Interviewer: What is the starting design, and how does it sit on its target?

Designer: It is a 71-residue minibinder against a terminase large subunit domain-containing protein from Pseudomonadota. Its first helix lies across the target's F15, F28 and M69, while its first strand runs along the target helix carrying G8, V11 and A12. All structures and binding effects here are computed, not measured.

Interviewer: For reference, the target sequence is: MLAANRVGKTVAGAFETANHALGEYPDFWPGHRFDGPVRIWAAGERAETVRDILQAELLGPPGSFGTGMLPKKSIVRVTARRGIPDAIQDIYVKRKDGGQSVIQFKSFEAGIEAFMGTSQDFIWLDEEPPLDVYTECLMRTMTTRGLVLCTFTPLLGLSDVVKHFMPGGQIPADQEPILDALLAA

The starting binder is: MTKLELYSEAMKKAYKKLEKKGITEYTLEEMLEEGDYVYLTFRTPKGKVTHRFLYDSKKNKIYGFAPIEIK

A model of the two together, with the target as the first chain:
Amino acid sequence: MLAANRVGKTVAGAFETANHALGEYPDFWPGHRFDGPVRIWAAGERAETVRDILQAELLGPPGSFGTGMLPKKSIVRVTARRGIPDAIQDIYVKRKDGGQSVIQFKSFEAGIEAFMGTSQDFIWLDEEPPLDVYTECLMRTMTTRGLVLCTFTPLLGLSDVVKHFMPGGQIPADQEPILDALLAA
Amino acid sequence: MTKLELYSEAMKKAYKKLEKKGITEYTLEEMLEEGDYVYLTFRTPKGKVTHRFLYDSKKNKIYGFAPIEIK
Repeated sequence: MLAANRVGKTVAGAFETANHALGEYPDFWPGHRFDGPVRIWAAGERAETVRDILQAELLGPPGSFGTGMLPKKSIVRVTARRGIPDAIQDIYVKRKDGGQSVIQFKSFEAGIEAFMGTSQDFIWLDEEPPLDVYTECLMRTMTTRGLVLCTFTPLLGLSDVVKHFMPGGQIPADQEPILDALLAA
Repeated sequence: MTKLELYSEAMKKAYKKLEKKGITEYTLEEMLEEGDYVYLTFRTPKGKVTHRFLYDSKKNKIYGFAPIEIK
């Protein structure tokens, strides 16, 4: 059951990620809707696990890309991640409303510097990150008023509340003390 | 039916069921396929509820069942 629960959370994360990348929100979509192409990180602990779980849910297995959550017609191109067989670095996704979103896979084992740089609209964390990585992800989405989605059960005391930051890009009041504590660390 | 279309149809049906029960606050927590079944688990203020659907590939349609559990 625990393995099934983890898989179910990952599938839900891939579903949300795909909707944001595509801009094809179903009419019933209750959450935030991005108005144009988005920059997305999808991340977990190790690059091989990211390939085998997150990449597979979005693209399908190697040789069968287009059988995952992203429809085949929406996948403009992919780029390889060097040094890891069959691993993808970027997915370029055609938006229904025009333009292209980009999904970049990240791993926490690469270290904090891999998460510094450009701002992101949406960040999907499928495993609990180190605190410094999590803090950086919050910073990367604050300037875009973006979202961080967590599909893991926190062991570090981070709450499920982090799953759905902020329509409109504001941190909810009940998250400010957590953010302050993280930044002080 | 693509995987995205399958889950979107299941979500549409699940949302209608939640609305009929007057549940207005909920978060999708898990999605799972097992055989021809699709399971959607929502967190609500009163606990988790799982909606089960059967995918009929011959008719390219899904059918809903009563929710499995509320915690």

The first step replaces E with K at position 29 and E with H at position 30. E29 only grazes target G8, K9 and A12, and E30 rests on G8. How does that look for binding?

Designer: Very poor; predicted binding deteriorates sharply, so the starting design stays. The variant has no reliable pose. Losing acidic groups and adding a positive charge near target K9 may cause repulsion, though neither replacement is tested alone.

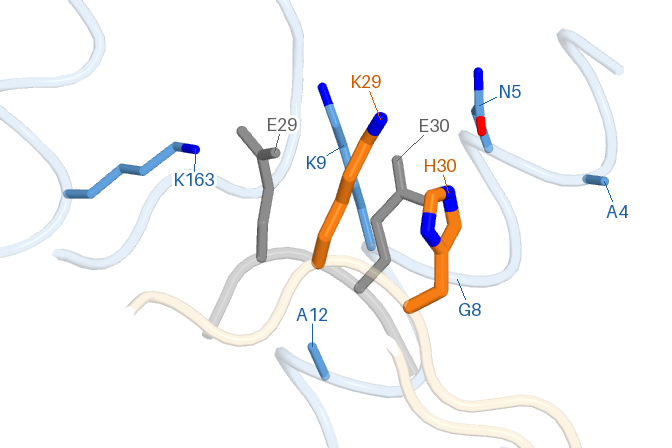
E to K at position 29 and E to H at position 30, overlaid on the earlier pose near target G8, K9 and A12, with old side chains gray, new ones orange and target residues blue. These views use one predicted model apiece and draw its polar contacts as dashes; the discussion ignores those that don't recur across predictions.

Interviewer: Next is L to H at position 4, where the helix's leucine touches target F15, M69 and P71. Does it bind less or more avidly?

Designer: More avidly, by prediction, and it becomes the best design so far. H4 keeps those contacts, reaches target L22 and E24, and hydrogen-bonds to N19. The pose shifts, bringing binder S8 and M11 onto target P26 and binder K12 onto D27, while M11 leaves F28. Histidine probably suits this partly polar patch because its ring can both pack and hydrogen-bond.

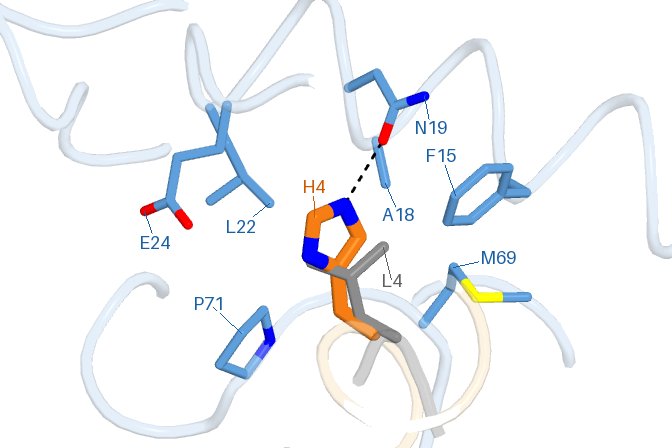
L to H at position 4, with target F15, N19, L22, E24, M69 and P71.

Interviewer: M31, in the first strand, makes a backbone hydrogen bond with target G8 and lies against V11, A12 and F15. Should I expect M to L at position 31 to leave binding intact?

Designer: Expect a change for the worse, so M31 stays. Leucine has the same partners, but binder K12 loses target F28 and binder L32 loses V7, although M11 gains W29. Flexible, unbranched methionine may fit this surface better.

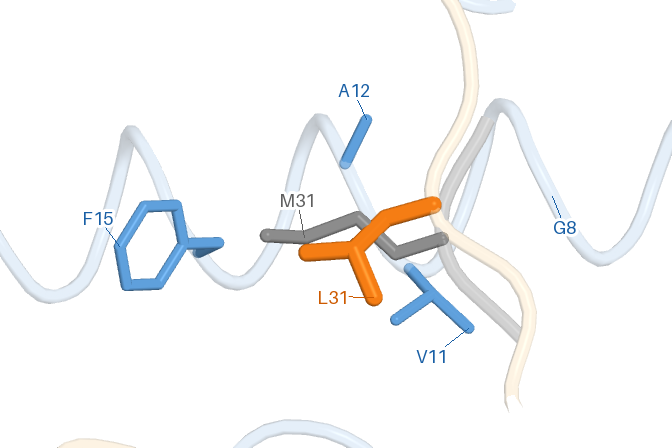
M to L at position 31, with target G8, V11, A12 and F15.

Interviewer: Take H to E at position 4 with Y to I at position 15. H4 holds the patch around target N19, and Y15 covers target P26, F28, W29 and P30. Will this bind worse?

Designer: Yes, far worse in the prediction, and both are dropped. No dependable pose emerges. Glutamate near target E24 may be repelled, and isoleucine lacks tyrosine's broad ring, but their effects cannot be separated.

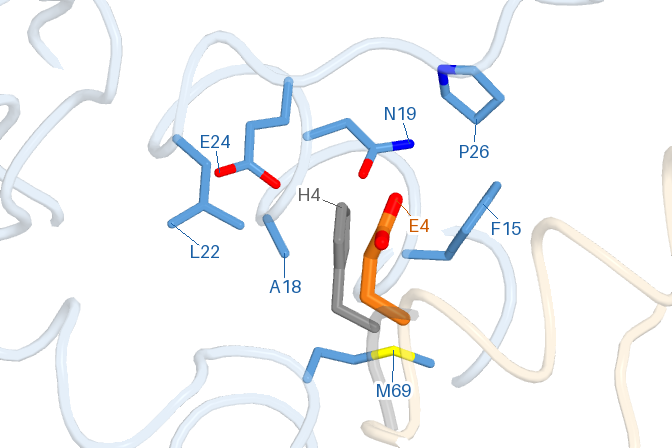
H to E at position 4, with target F15, N19, L22 and E24.

Interviewer: How about Y to M at position 26 with M to F at position 31? Y26, in a loop, touches target P30, and M31 sits against the target helix.

Designer: Very poor; modelled binding falls a long way, and neither is kept. Both new residues retain their partners, but binder M11 moves from target F15 toward W29 and P30, and binder Y15 loses W29 and P30. A new salt bridge from binder K3 to target E57 does not rescue it. A rigid ring at 31 may disturb the packing, though losing Y26 could also matter.

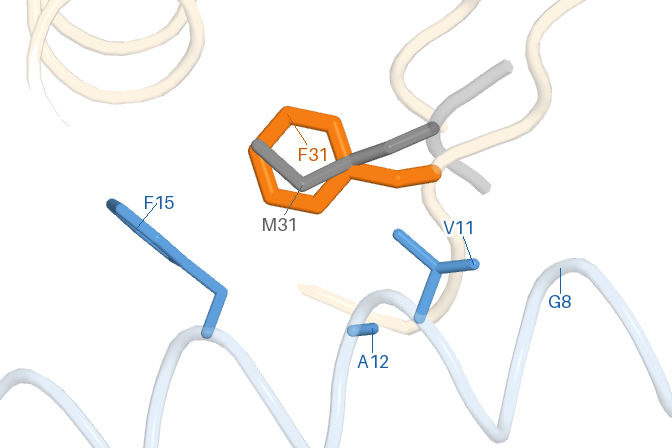
M to F at position 31, with target G8, V11, A12 and F15.

Interviewer: Then come E to K at position 19, in the first helix, and F to V at position 65, in a loop. Neither old residue steadily touches the target. Less or more avid?

Designer: More avid, as computed, and both are carried forward. Neither new residue makes steady contact either, though binder M11 gains target W29. The contacts do not really explain the improvement.

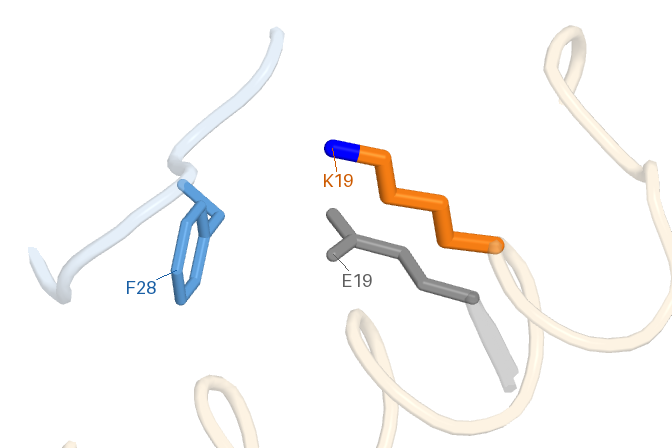
E to K at position 19, with target F28.

Interviewer: S8 touches target P26, and E30 now touches target N5, G8 and K9. Do S to T at position 8 and E to D at position 30 change binding?

Designer: They are predicted to weaken it, so both are left behind. T8 still meets P26, but D30 reaches only G8. Binder K12 also loses its salt bridge to target D27, and binder K16 loses F28. Aspartate may be too short, though threonine's extra bulk could contribute.

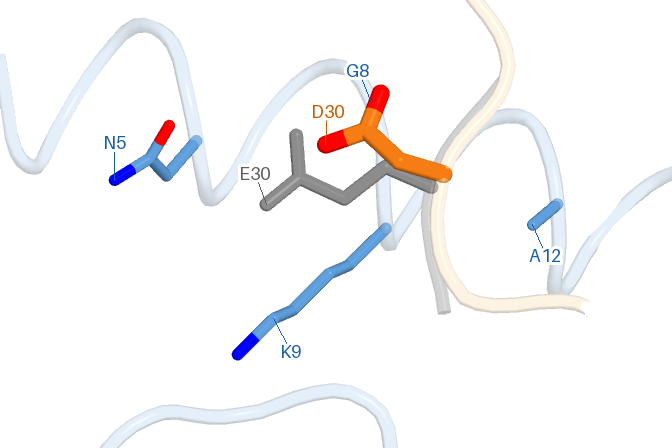
E to D at position 30, with target N5, G8, K9 and A12.

Interviewer: In the best design so far, Y15 rests on target F28, and its helix neighbour K17 has no steady contact. Is Y to M at position 15 with K to I at position 17 going to bind worse?

Designer: Yes, the model has it worse, and the pair is discarded. Yet M15 touches target P26, F28, W29 and P30, and binder S8 gains F15, while I17 stays off the interface. Wider contact need not mean a better fit.

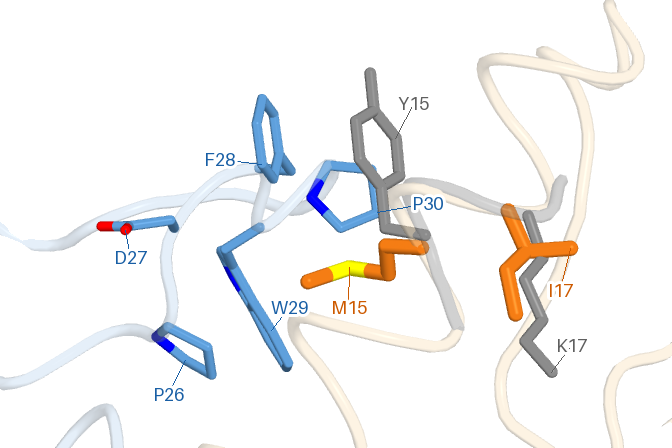
Y to M at position 15 and K to I at position 17, with target P26, F28, W29 and P30.

Interviewer: How does Y to M at position 15 look alone, again replacing the tyrosine on target F28?

Designer: Poor; predicted binding deteriorates, so Y15 stays. Methionine reaches target P26, F28 and W29, yet this replacement is enough to cause a loss. An aromatic ring probably pairs better with F28, which also fits the earlier isoleucine variant.

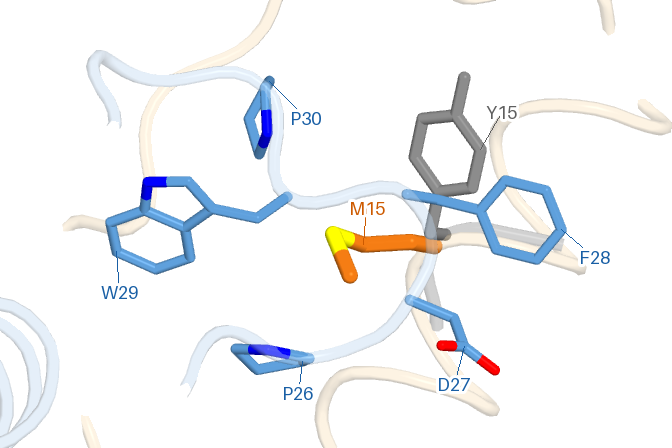
Y to M at position 15, with target P26, F28 and W29.

Interviewer: Y7 lies against target V11, F15 and M69, and S8 against P26. With Y to R at position 7 and S to K at position 8, is binding less or more avid?

Designer: Far less avid, by prediction, and neither survives. The variant cannot be placed with confidence. Long, charged side chains probably suit this greasy surface badly, though either could be responsible.

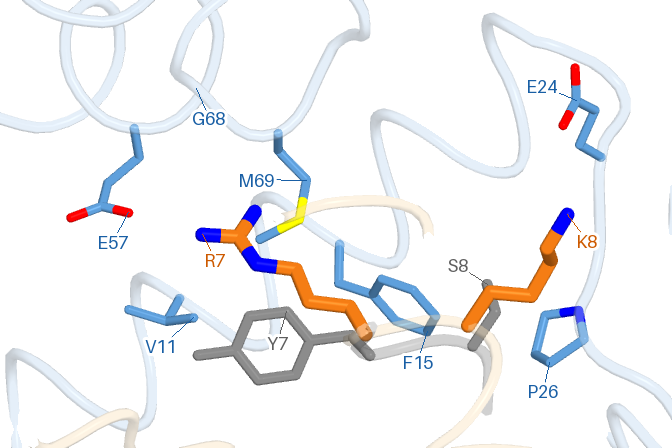
Y to R at position 7 and S to K at position 8, overlaid on the earlier pose near target V11, F15, P26 and M69.

Interviewer: E29 now forms a salt bridge with target K9. Should I expect E to I at position 29 to leave binding intact?

Designer: No, expect it to worsen, so E29 remains. Isoleucine only brushes target K9 and D160, and binder M11 loses W29. The lost charge pairing is the likely cause, consistent with the earlier variant carrying lysine here.

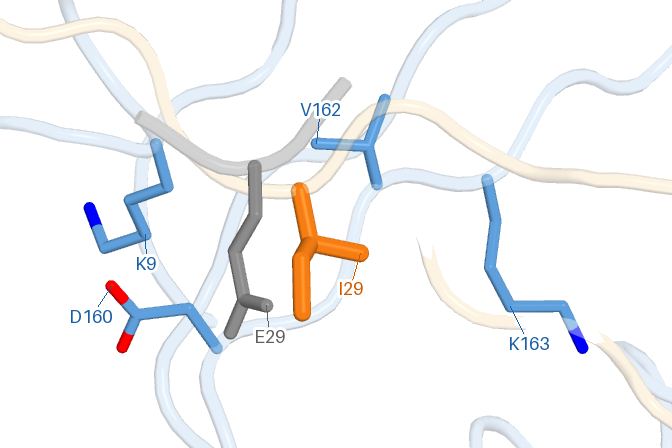
E to I at position 29, with target K9 and D160.

Interviewer: Consider H to L at position 4 with M to I at position 31. H4 touches target F15, L22 and P71 and bonds to N19; M31 contacts G8, V11, A12 and F15. Will it bind worse?

Designer: Yes, it is computed to be worse, and both are set aside. L4 keeps the packing but cannot hydrogen-bond to N19, and I31 keeps methionine's partners. Binder M11 loses target P26 and W29, and binder K12 loses D27. Earlier steps suggest both replacements could contribute.

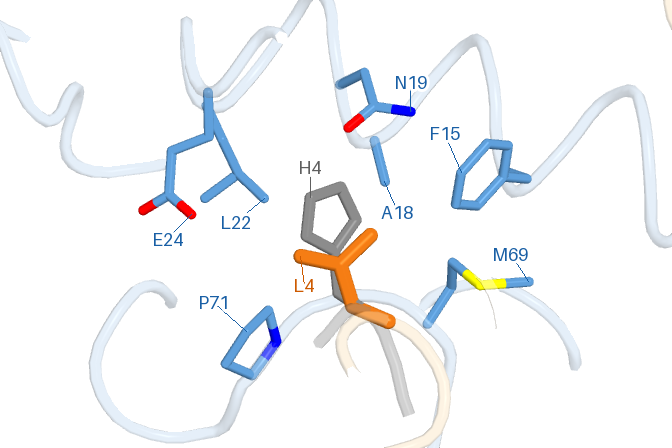
H to L at position 4, with target F15, N19, L22 and P71.

Interviewer: How do F to L at position 42, in the second strand, and I to L at position 68, in a loop, look? Neither site has steady target contact.

Designer: Promising; predicted binding improves, and both join the best design so far. The leucines stay off the interface, but binder Y26 gains a hydrogen bond to the backbone of target F28, and binder L28 gains F15 and W29. E29 packs less against target K9 but keeps its salt bridge. Repacking within the binder may reseat its first strand.

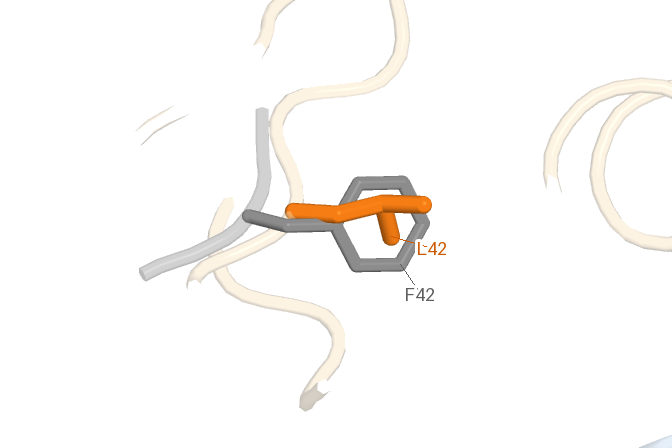
F to L at position 42, with no target residue close enough to draw.

Interviewer: R52, in the third strand, has no steady target contact. Is R to K at position 52 less or more avid?

Designer: About equally avid in the model, so R52 stays. Lysine also makes no lasting contact and preserves the charge, which probably explains the similarity.

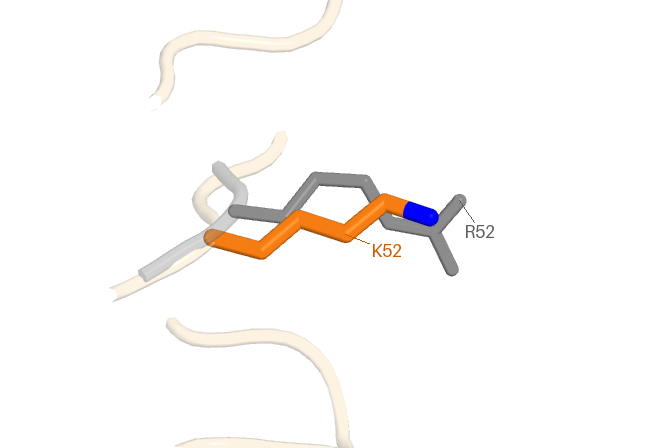
R to K at position 52, with no target residue close enough to draw.

Interviewer: T27 in the first strand and L40 in the second also lack steady target contacts. Do T to S at position 27 and L to I at position 40 change binding?

Designer: They change it for the better, as predicted, and both are kept. S27 just skims target P30, P167 and G168, while I40 stays off the interface. Such faint contact leaves the gain unexplained.

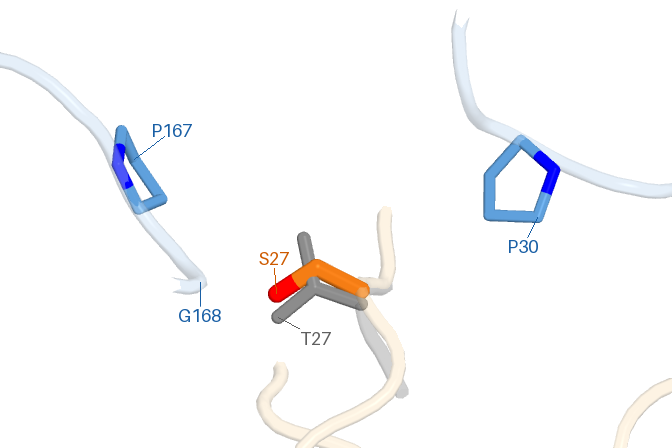
T to S at position 27, with target P30, P167 and G168.

Interviewer: Which design is best overall?

Designer: That one, carrying H4, K19, S27, I40, L42, V65 and L68. It has a confidently modelled interface and is predicted to bind far better than the start. Its sequence is: MTKHELYSEAMKKAYKKLKKKGITEYSLEEMLEEGDYVYITLRTPKGKVTHRFLYDSKKNKIYGVAPLEIK

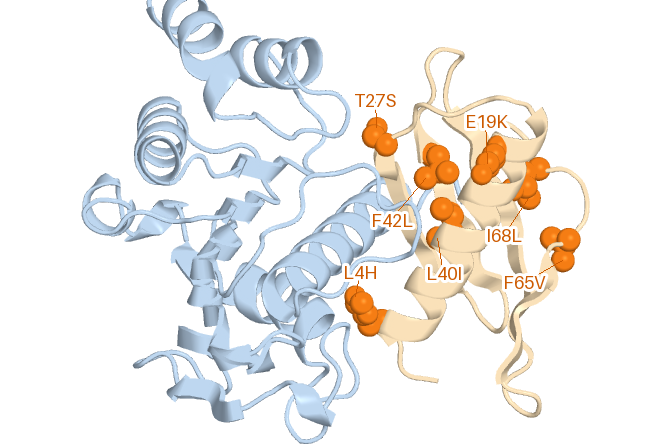
The whole final complex, with the target pale blue, the binder pale orange and side chains differing from the start as orange spheres.

Interviewer: What does this target want from a binder?

Designer: The predictions favor hydrophobic packing around target F15, supplied by binder Y7, L28 and a flexible M31, whose backbone bonds to target G8. At position 4 they favor histidine, which packs while hydrogen-bonding to target N19. Along the target's P26 to P30 loop, they favor an aromatic residue at binder position 15, supported by M11 and Y26. Binder E29 pairs with target K9, and binder K12 with target D27.

They disfavor leucine at 31, methionine at 15 and losing the acid at 29. Judging only from paired replacements, also avoid a ring at 31, an acid at 4, positive charges at 7 and 8, and a shorter acid at 30. Positions outside the interface deserve attention too, since several predicted gains come from replacements with little or no target contact.